# A minibinder against a pyridoxamine 5'-phosphate oxidase family protein

The target was a pyridoxamine 5'-phosphate oxidase family protein from Micrococcaceae.

Target sequence: MTTGAEIPRTTTLSPEECWELFRRGSIGRLAVWANEQPEIFPINYRIDGGDFIFRTGHGSKLAAALGQRVALEADGVDKEGVIAWSVVVKGPAYRLDRTPEVLNSVGRLLVPWEAGKKDHFVRIVPESISGRRFRIAAPLAWGGRLDDAMRAGLE

Starting binder sequence: SLRERIKALAKKYPGDREKLKKEVRELLKGYENVMVPVFKHENNTYLLVTVGEKRYFIKVKKEKQ

A model of the two together, with the target as the first chain:
Amino acid sequence: MTTGAEIPRTTTLSPEECWELFRRGSIGRLAVWANEQPEIFPINYRIDGGDFIFRTGHGSKLAAALGQRVALEADGVDKEGVIAWSVVVKGPAYRLDRTPEVLNSVGRLLVPWEAGKKDHFVRIVPESISGRRFRIAAPLAWGGRLDDAMRAGLE
Amino acid sequence: SLRERIKALAKKYPGDREKLKKEVRELLKGYENVMVPVFKHENNTYLLVTVGEKRYFIKVKKEKQ
Repeated sequence: MTTGAEIPRTTTLSPEECWELFRRGSIGRLAVWANEQPEIFPINYRIDGGDFIFRTGHGSKLAAALGQRVALEADGVDKEGVIAWSVVVKGPAYRLDRTPEVLNSVGRLLVPWEAGKKDHFVRIVPESISGRRFRIAAPLAWGGRLDDAMRAGLE
Repeated sequence: SLRERIKALAKKYPGDREKLKKEVRELLKGYENVMVPVFKHENNTYLLVTVGEKRYFIKVKKEKQ
């Protein structure tokens, strides 16, 4: 049996690796179902008590789509630009009330509260987590564009 | 050991993630920086307990009662 064509280009991350990668990051892409289609929103998240917390603007399209199961993805590339990883957590997302307790605890995790701003805090309760590690193809004449995207903060 | 006590709770509450999380938090009252997510990974359910710098990944027994 040949093994070269059957060697996987990707490997599954362990649950420990998935959580560690999420814990070390703060930027992700949140996928929701809205208006009969998938929508993706960039978010700045923190982990609190094992849940994912982020802030979204008042009246945002995202805030109006809460109350459903969502997927949050984060990814990155190693220092050498050769190995990439991607992790996904899925679960229900719901808005947190703006009580003094929530603002005092959750607000300190994300950003200072500004007077006059009425952002919503959102909590994602993990129900599943998964991740992959894969080798990035060798750069082509166009490979600089991928590197530019990485430097632009997709990581 | 703390690990064994956490494993015992995971066996006691395999189908009730909220109760399991509550019981583990009670076991760890007085500790700081405690996280206790319960989640699926592939076909298994896991409990991750973080206490300070220590981490315990416990496979939650999914067996029917």

All structures and binding outcomes described here were computed rather than measured.

## The first strand, the second helix and a nearby loop

Trial 1 put alanine in place of Pro37, in the binder's first strand, and the calculation strongly favored it over the starting design. Alanine kept proline's contact with target Trp19 but not with Gly50. New hydrogen bonds joined the backbones of binder Val36 and target Gly49, and linked binder Arg17 to the backbone of target Glu127. Proline restricts the backbone and lacks an amide hydrogen, so removing it probably let the strand settle against the target. This design became the baseline.

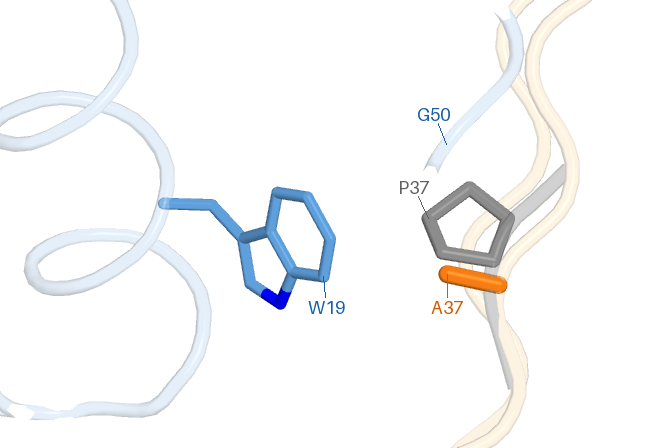
Alanine (new side chain, orange) in place of binder Pro37 (old side chain, gray), with target Trp19 and Gly50 in blue. Throughout, dashed lines are the polar contacts of just the one model drawn; the discussion ignores those that don't recur across predictions.

In trial 2, threonine in place of Arg17, in the binder's second helix, gave a far poorer predicted binder. Arginine had rested against target Glu127 and hydrogen-bonded to its backbone, whereas threonine made no lasting contact, presumably for lack of reach. The bond between binder Val36 and target Gly49 also disappeared. Arg17 was kept.

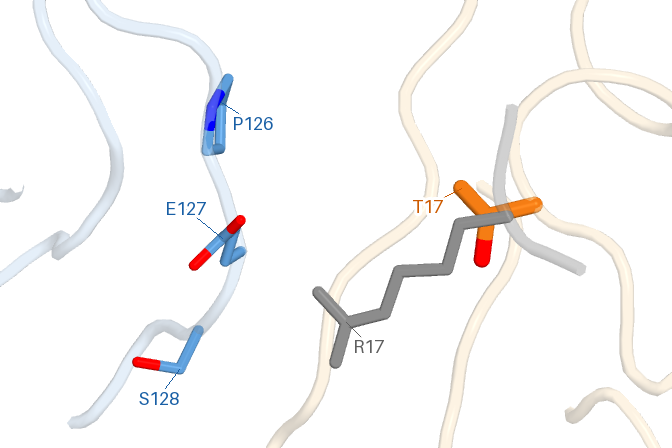
Threonine in place of binder Arg17, with target Pro126, Glu127 and Ser128.

Trial 3, asparagine in place of Gly15 in a binder loop, came out ahead in the prediction. Neither residue touched the target consistently, so the contacts did not explain the gain. The mutation joined Ala37 in the baseline.

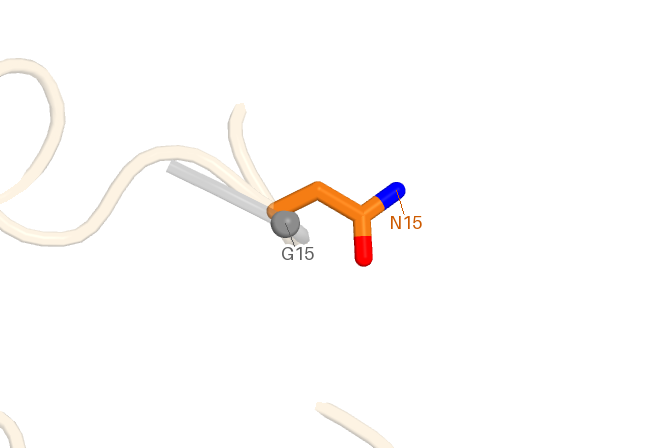
Asparagine in place of binder Gly15, with no target residue near enough to draw.

## The sheet facing target Trp19 and its borders

Trial 4 placed lysine in the binder's third strand in place of Phe57, and predicted affinity was much lower. The ring had lain against Pro15, Glu16 and Trp19 of the target helix. Lysine reached only Glu16, forming a salt bridge, and binder Val36 lost its bond to target Gly49. An exposed charge pair apparently could not make up for uncovering nonpolar surface, and Phe57 stayed.

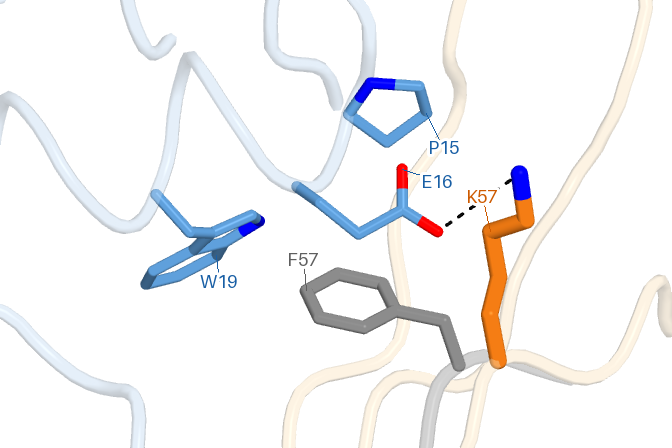
Lysine in place of binder Phe57, with target Pro15, Glu16 and Trp19.

Leucine in place of binder Ala37, in trial 5, was strongly disfavored by the calculation and was dropped. The variant could not be placed reliably on the target, leaving its contacts unknown. Alanine had sat directly against target Trp19, perhaps in a space too tight for leucine.

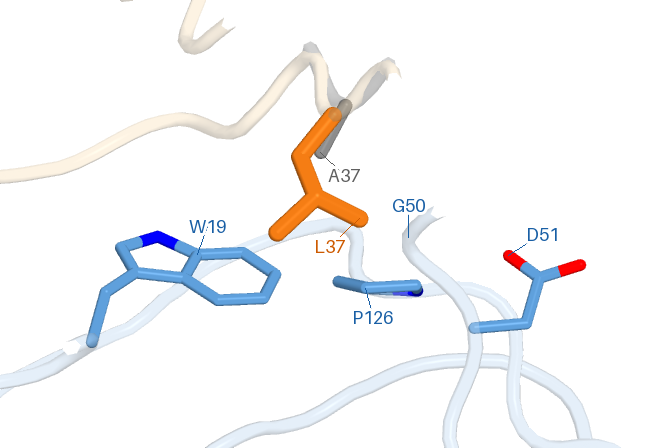
Leucine in place of binder Ala37, overlaid on the baseline pose, with target Trp19, Gly50, Asp51 and Pro126.

Trial 6 introduced threonine in place of Glu42, in a binder loop, and predicted affinity was essentially unchanged. Glutamate had leaned on target Thr12, which threonine only grazed, and binder Arg17 no longer nestled against target Glu127. Those contacts seemed to matter little. The baseline remained as it was.

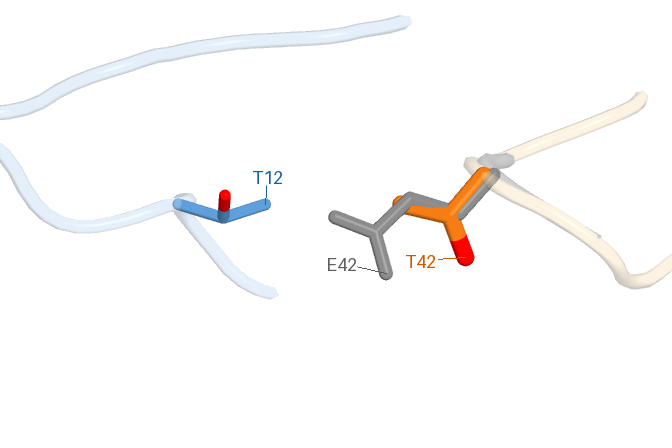
Threonine in place of binder Glu42, with target Thr12.

With tyrosine in place of binder Phe57, trial 7 came out level in the prediction. Tyrosine covered target Pro15, Glu16 and Trp19 as phenylalanine had, suggesting that the aromatic ring was the useful feature. Binder Met35 shifted from target Gly50 to Ile47, and binder Arg55 exchanged its salt bridge with target Glu20 for contact with target Arg23. The mutation was not adopted.

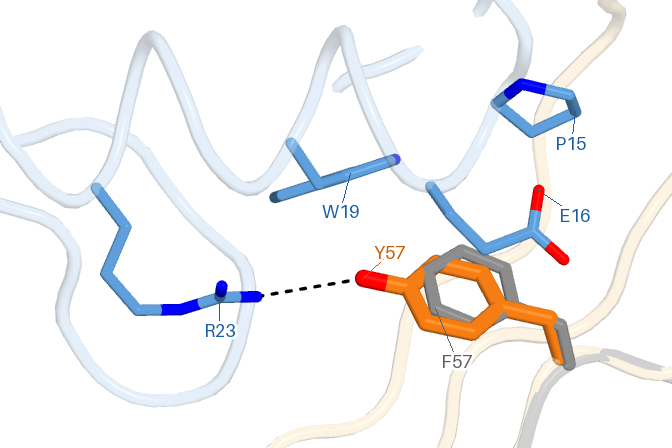
Tyrosine in place of binder Phe57, with target Pro15, Glu16, Trp19 and Arg23.

Trial 8, alanine in place of Phe39 in the binder's first strand, was predicted to weaken binding greatly. Phenylalanine had spanned target Pro15, Trp19 and Ile129, a hydrophobic patch where helix meets strand. Alanine touched only target Ser128, and binder Phe57 also came away from target Trp19. A methyl group was probably too small to fill the patch, and Phe39 was retained.

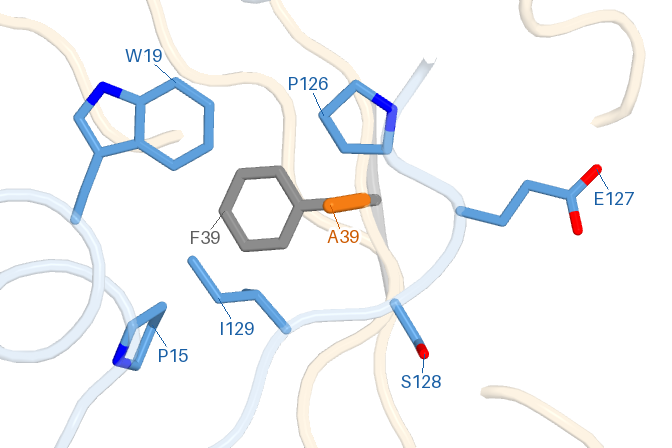
Alanine in place of binder Phe39, with target Pro15, Trp19 and Pro126 through Ile129.

In trial 9, phenylalanine in place of Met35, earlier in the same binder strand, came out far behind in the prediction. The ring kept methionine's contacts with target Gly49 and Gly50 and added Trp19 and Ile47, but binder Phe57 lost touch with target Trp19. The rigid ring may have shifted the sheet, gaining contacts at the expense of a more useful one. Met35 stayed.

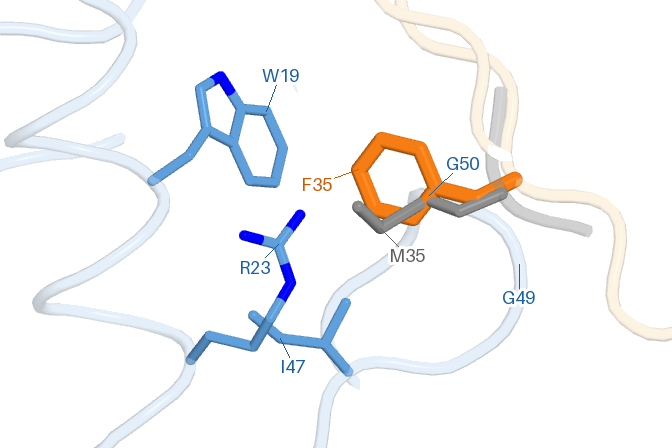
Phenylalanine in place of binder Met35, with target Trp19, Arg23, Ile47, Gly49 and Gly50.

## The paired strands and the target helix

Trial 10 put leucine in place of Lys40, in the binder's first strand, and the calculation showed no real preference. Both residues formed backbone hydrogen bonds with target Glu127 and Ile129 and lay against Ser128, although binder Arg17 lost its packing against target Glu127. Strands pair through their main chains, which may be why lysine's charge was dispensable. The baseline kept Lys40.

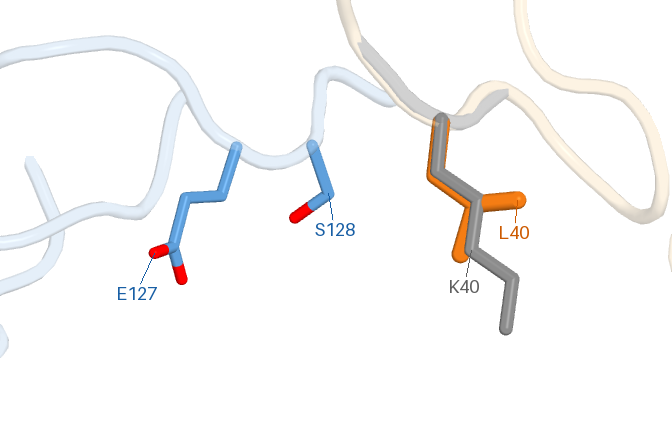
Leucine in place of binder Lys40, with target Glu127 and Ser128.

Glycine in place of binder Ala37 made a much poorer predicted binder in trial 11, and was discarded. No dependable model of the complex emerged. Glycine lacks the methyl group that had touched target Trp19, and it tends to loosen strands. Together with the proline and leucine results, this suggested that the position needed a small side chain on a backbone neither locked nor floppy.

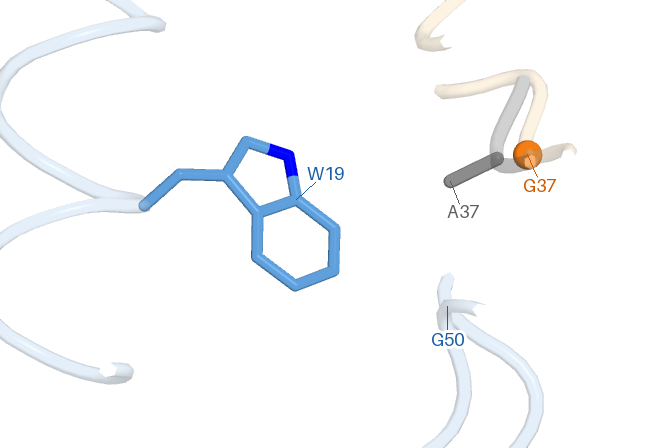
Glycine in place of binder Ala37, with target Trp19 and Gly50.

Trial 12 tested isoleucine in place of Arg55, in the binder's third strand, and predicted affinity was lower. Arginine had formed a salt bridge with target Glu20, despite the nearby positive charge of target Arg23, while isoleucine made no persistent contact. Because trial 7 had lost that bridge at no net cost, reaching the helix at all may have mattered more than the particular charge pair. Arg55 remained.

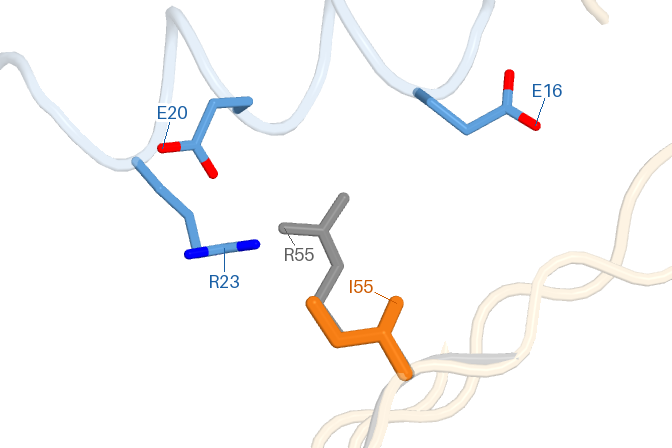
Isoleucine in place of binder Arg55, with target Glu16, Glu20 and Arg23.

## Around target Leu13 and Pro15

In trial 13, tryptophan in place of His41, in the binder's first strand, was heavily disfavored by the calculation. Histidine had hydrogen-bonded to the backbone of target Leu13 and touched Ser14, Pro15 and Ile129. Tryptophan preserved all of this and added target Thr12, while binder Met35 lost contact with target Gly50. These small changes did not explain so large a drop, though the bigger ring may have strained the fit. His41 was kept.

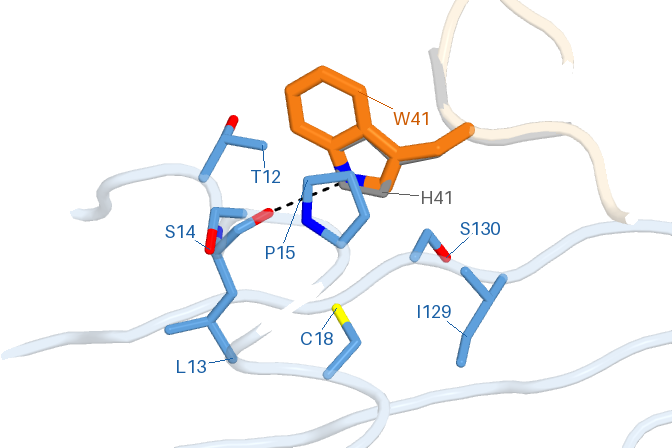
Tryptophan in place of binder His41, with target residues including Thr12, Leu13, Pro15 and Ile129.

Trial 14, leucine in place of binder His41, gave far lower predicted affinity and was not carried forward. Its position on the target was uncertain. Leucine's side chain cannot hydrogen-bond to target Leu13, and tryptophan had kept that bond yet fared badly, so the site probably called for both histidine's polarity and its compact shape.

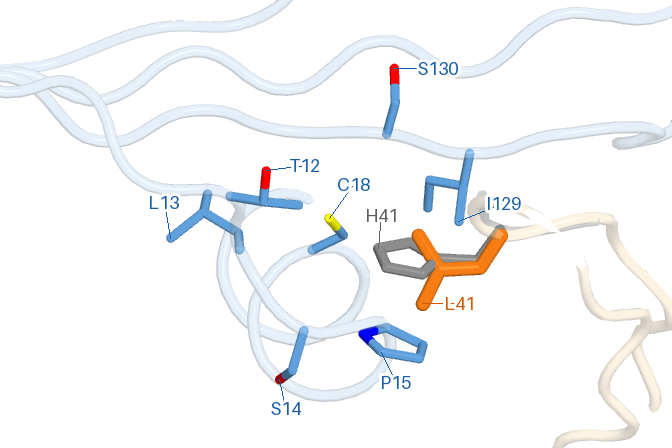
Leucine in place of binder His41, overlaid on the baseline pose, with target residues including Leu13, Ser14, Pro15 and Ile129.

Leucine in place of Tyr46, in the binder's second strand, was predicted to weaken binding sharply in trial 15. Tyrosine had rested on target Pro15, and the variant gave no trustworthy arrangement for comparison. Aromatic rings stack well on proline, and this one may also have braced neighboring binder side chains. Tyr46 stayed in the baseline.

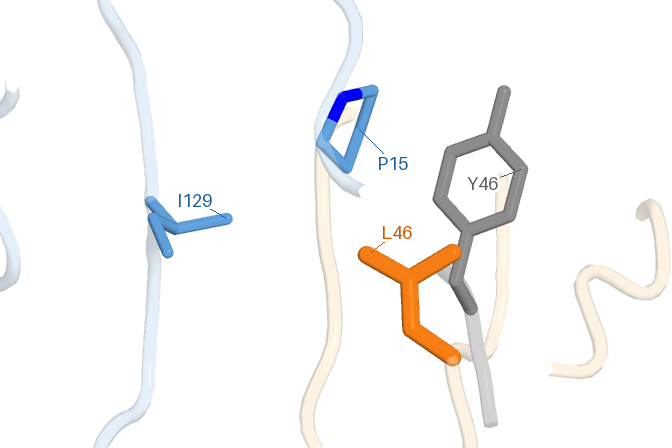
Leucine in place of binder Tyr46, with target Pro15 and Ile129.

## Along the first strand, from target Gly49 to Ser128

Trial 16 put histidine in place of binder Val36 and came out far behind in the prediction. Valine's backbone hydrogen bond with target Gly49 gave way to glancing contact with Gly49 and Gly50. Binder Arg25 also lost its bond to the target Gly49 backbone, and binder Arg17 moved its bond from target Glu127 to Pro126. Beta-branched valine favors an extended strand and probably held this edge in position, and it was retained.

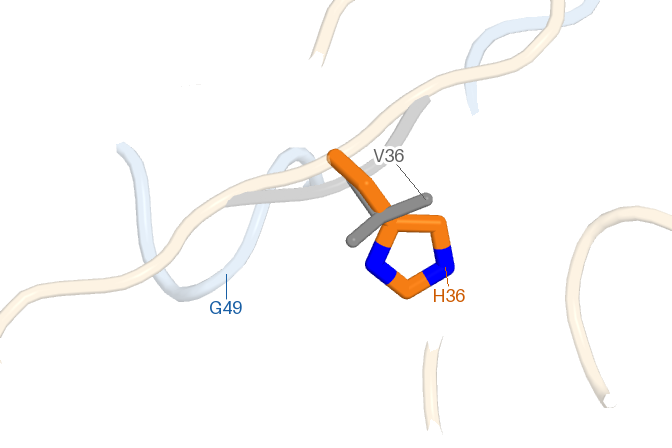
Histidine in place of binder Val36, with target Gly49.

In trial 17, glutamine in place of binder Val34 produced a far poorer predicted binder and was set aside. Both residues only brushed target Gly49, so the contacts offered no explanation. Valine may have supported the binder's own fold.

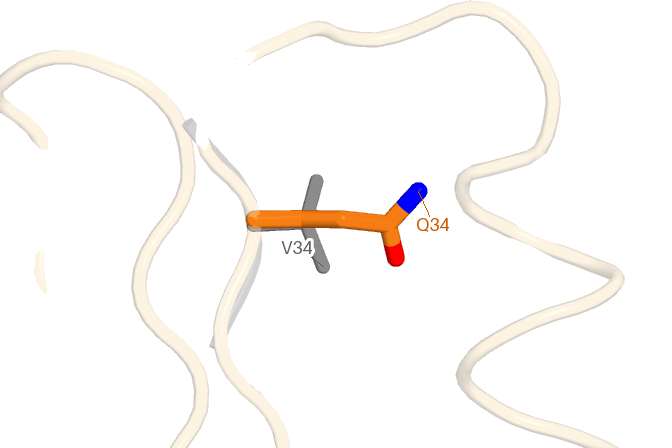
Glutamine in place of binder Val34, with no target residue near enough to draw.

Trial 18 introduced phenylalanine in place of binder Lys40, which the calculation strongly disfavored. Lysine's backbone had paired with target Glu127 and Ile129, but the variant found no well-defined position. Since leucine had been tolerated, the ring's bulk or shape was a likelier cause than the lost charge. The baseline was unchanged.

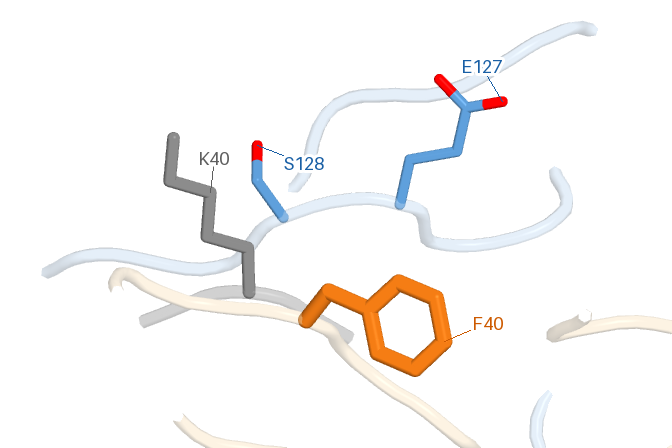
Phenylalanine in place of binder Lys40, overlaid on the baseline pose, with target Glu127 and Ser128.

## The whole interface

The best design carried alanine in place of Pro37 and asparagine in place of Gly15. It was a far better predicted binder than the starting design, and its interface was modelled with confidence.

Final binder sequence: SLRERIKALAKKYPNDREKLKKEVRELLKGYENVMVAVFKHENNTYLLVTVGEKRYFIKVKKEKQ

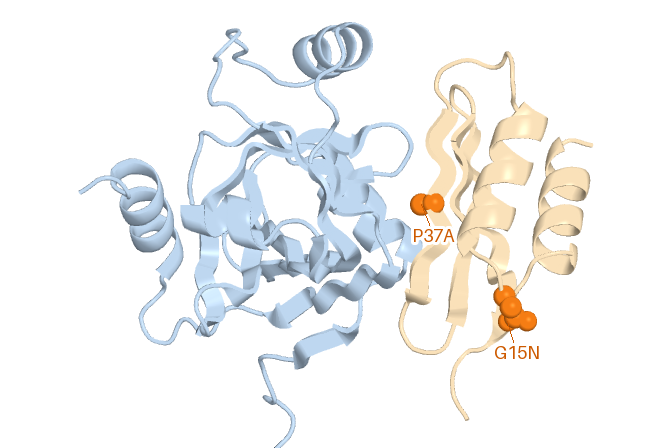
The final complex, with the target in pale blue, the binder in pale orange, and binder Asn15 and Ala37 side chains as orange spheres.

The predictions favored a binder strand held by backbone hydrogen bonds, from Val36 to target Gly49 and from position 40 to target Glu127 and Ile129. Along that strand they preferred valine at 34 and 36, flexible methionine at 35, alanine at 37, and lysine or leucine at 40.

They also favored aromatic cover for the target's Pro15, Trp19 and Ile129 patch, supplied by binder Phe39, Tyr46 and either phenylalanine or tyrosine at 57. Around it, the preferred side chains were polar: compact binder His41 for the target Leu13 backbone, and long binder Arg17 and Arg55 to reach target Glu127 and Glu20, respectively. Asparagine was favored at binder position 15 without steady target contact.

By these predictions, a binder should avoid proline, glycine or leucine at 37, losing the aromatic rings or long arginines, leucine or tryptophan at 41, glutamine at 34, histidine at 36, and phenylalanine at 35 or 40. Larger side chains at 35 and 41 touched more of the target yet lowered predicted affinity, so fit appeared to count for more than added contact.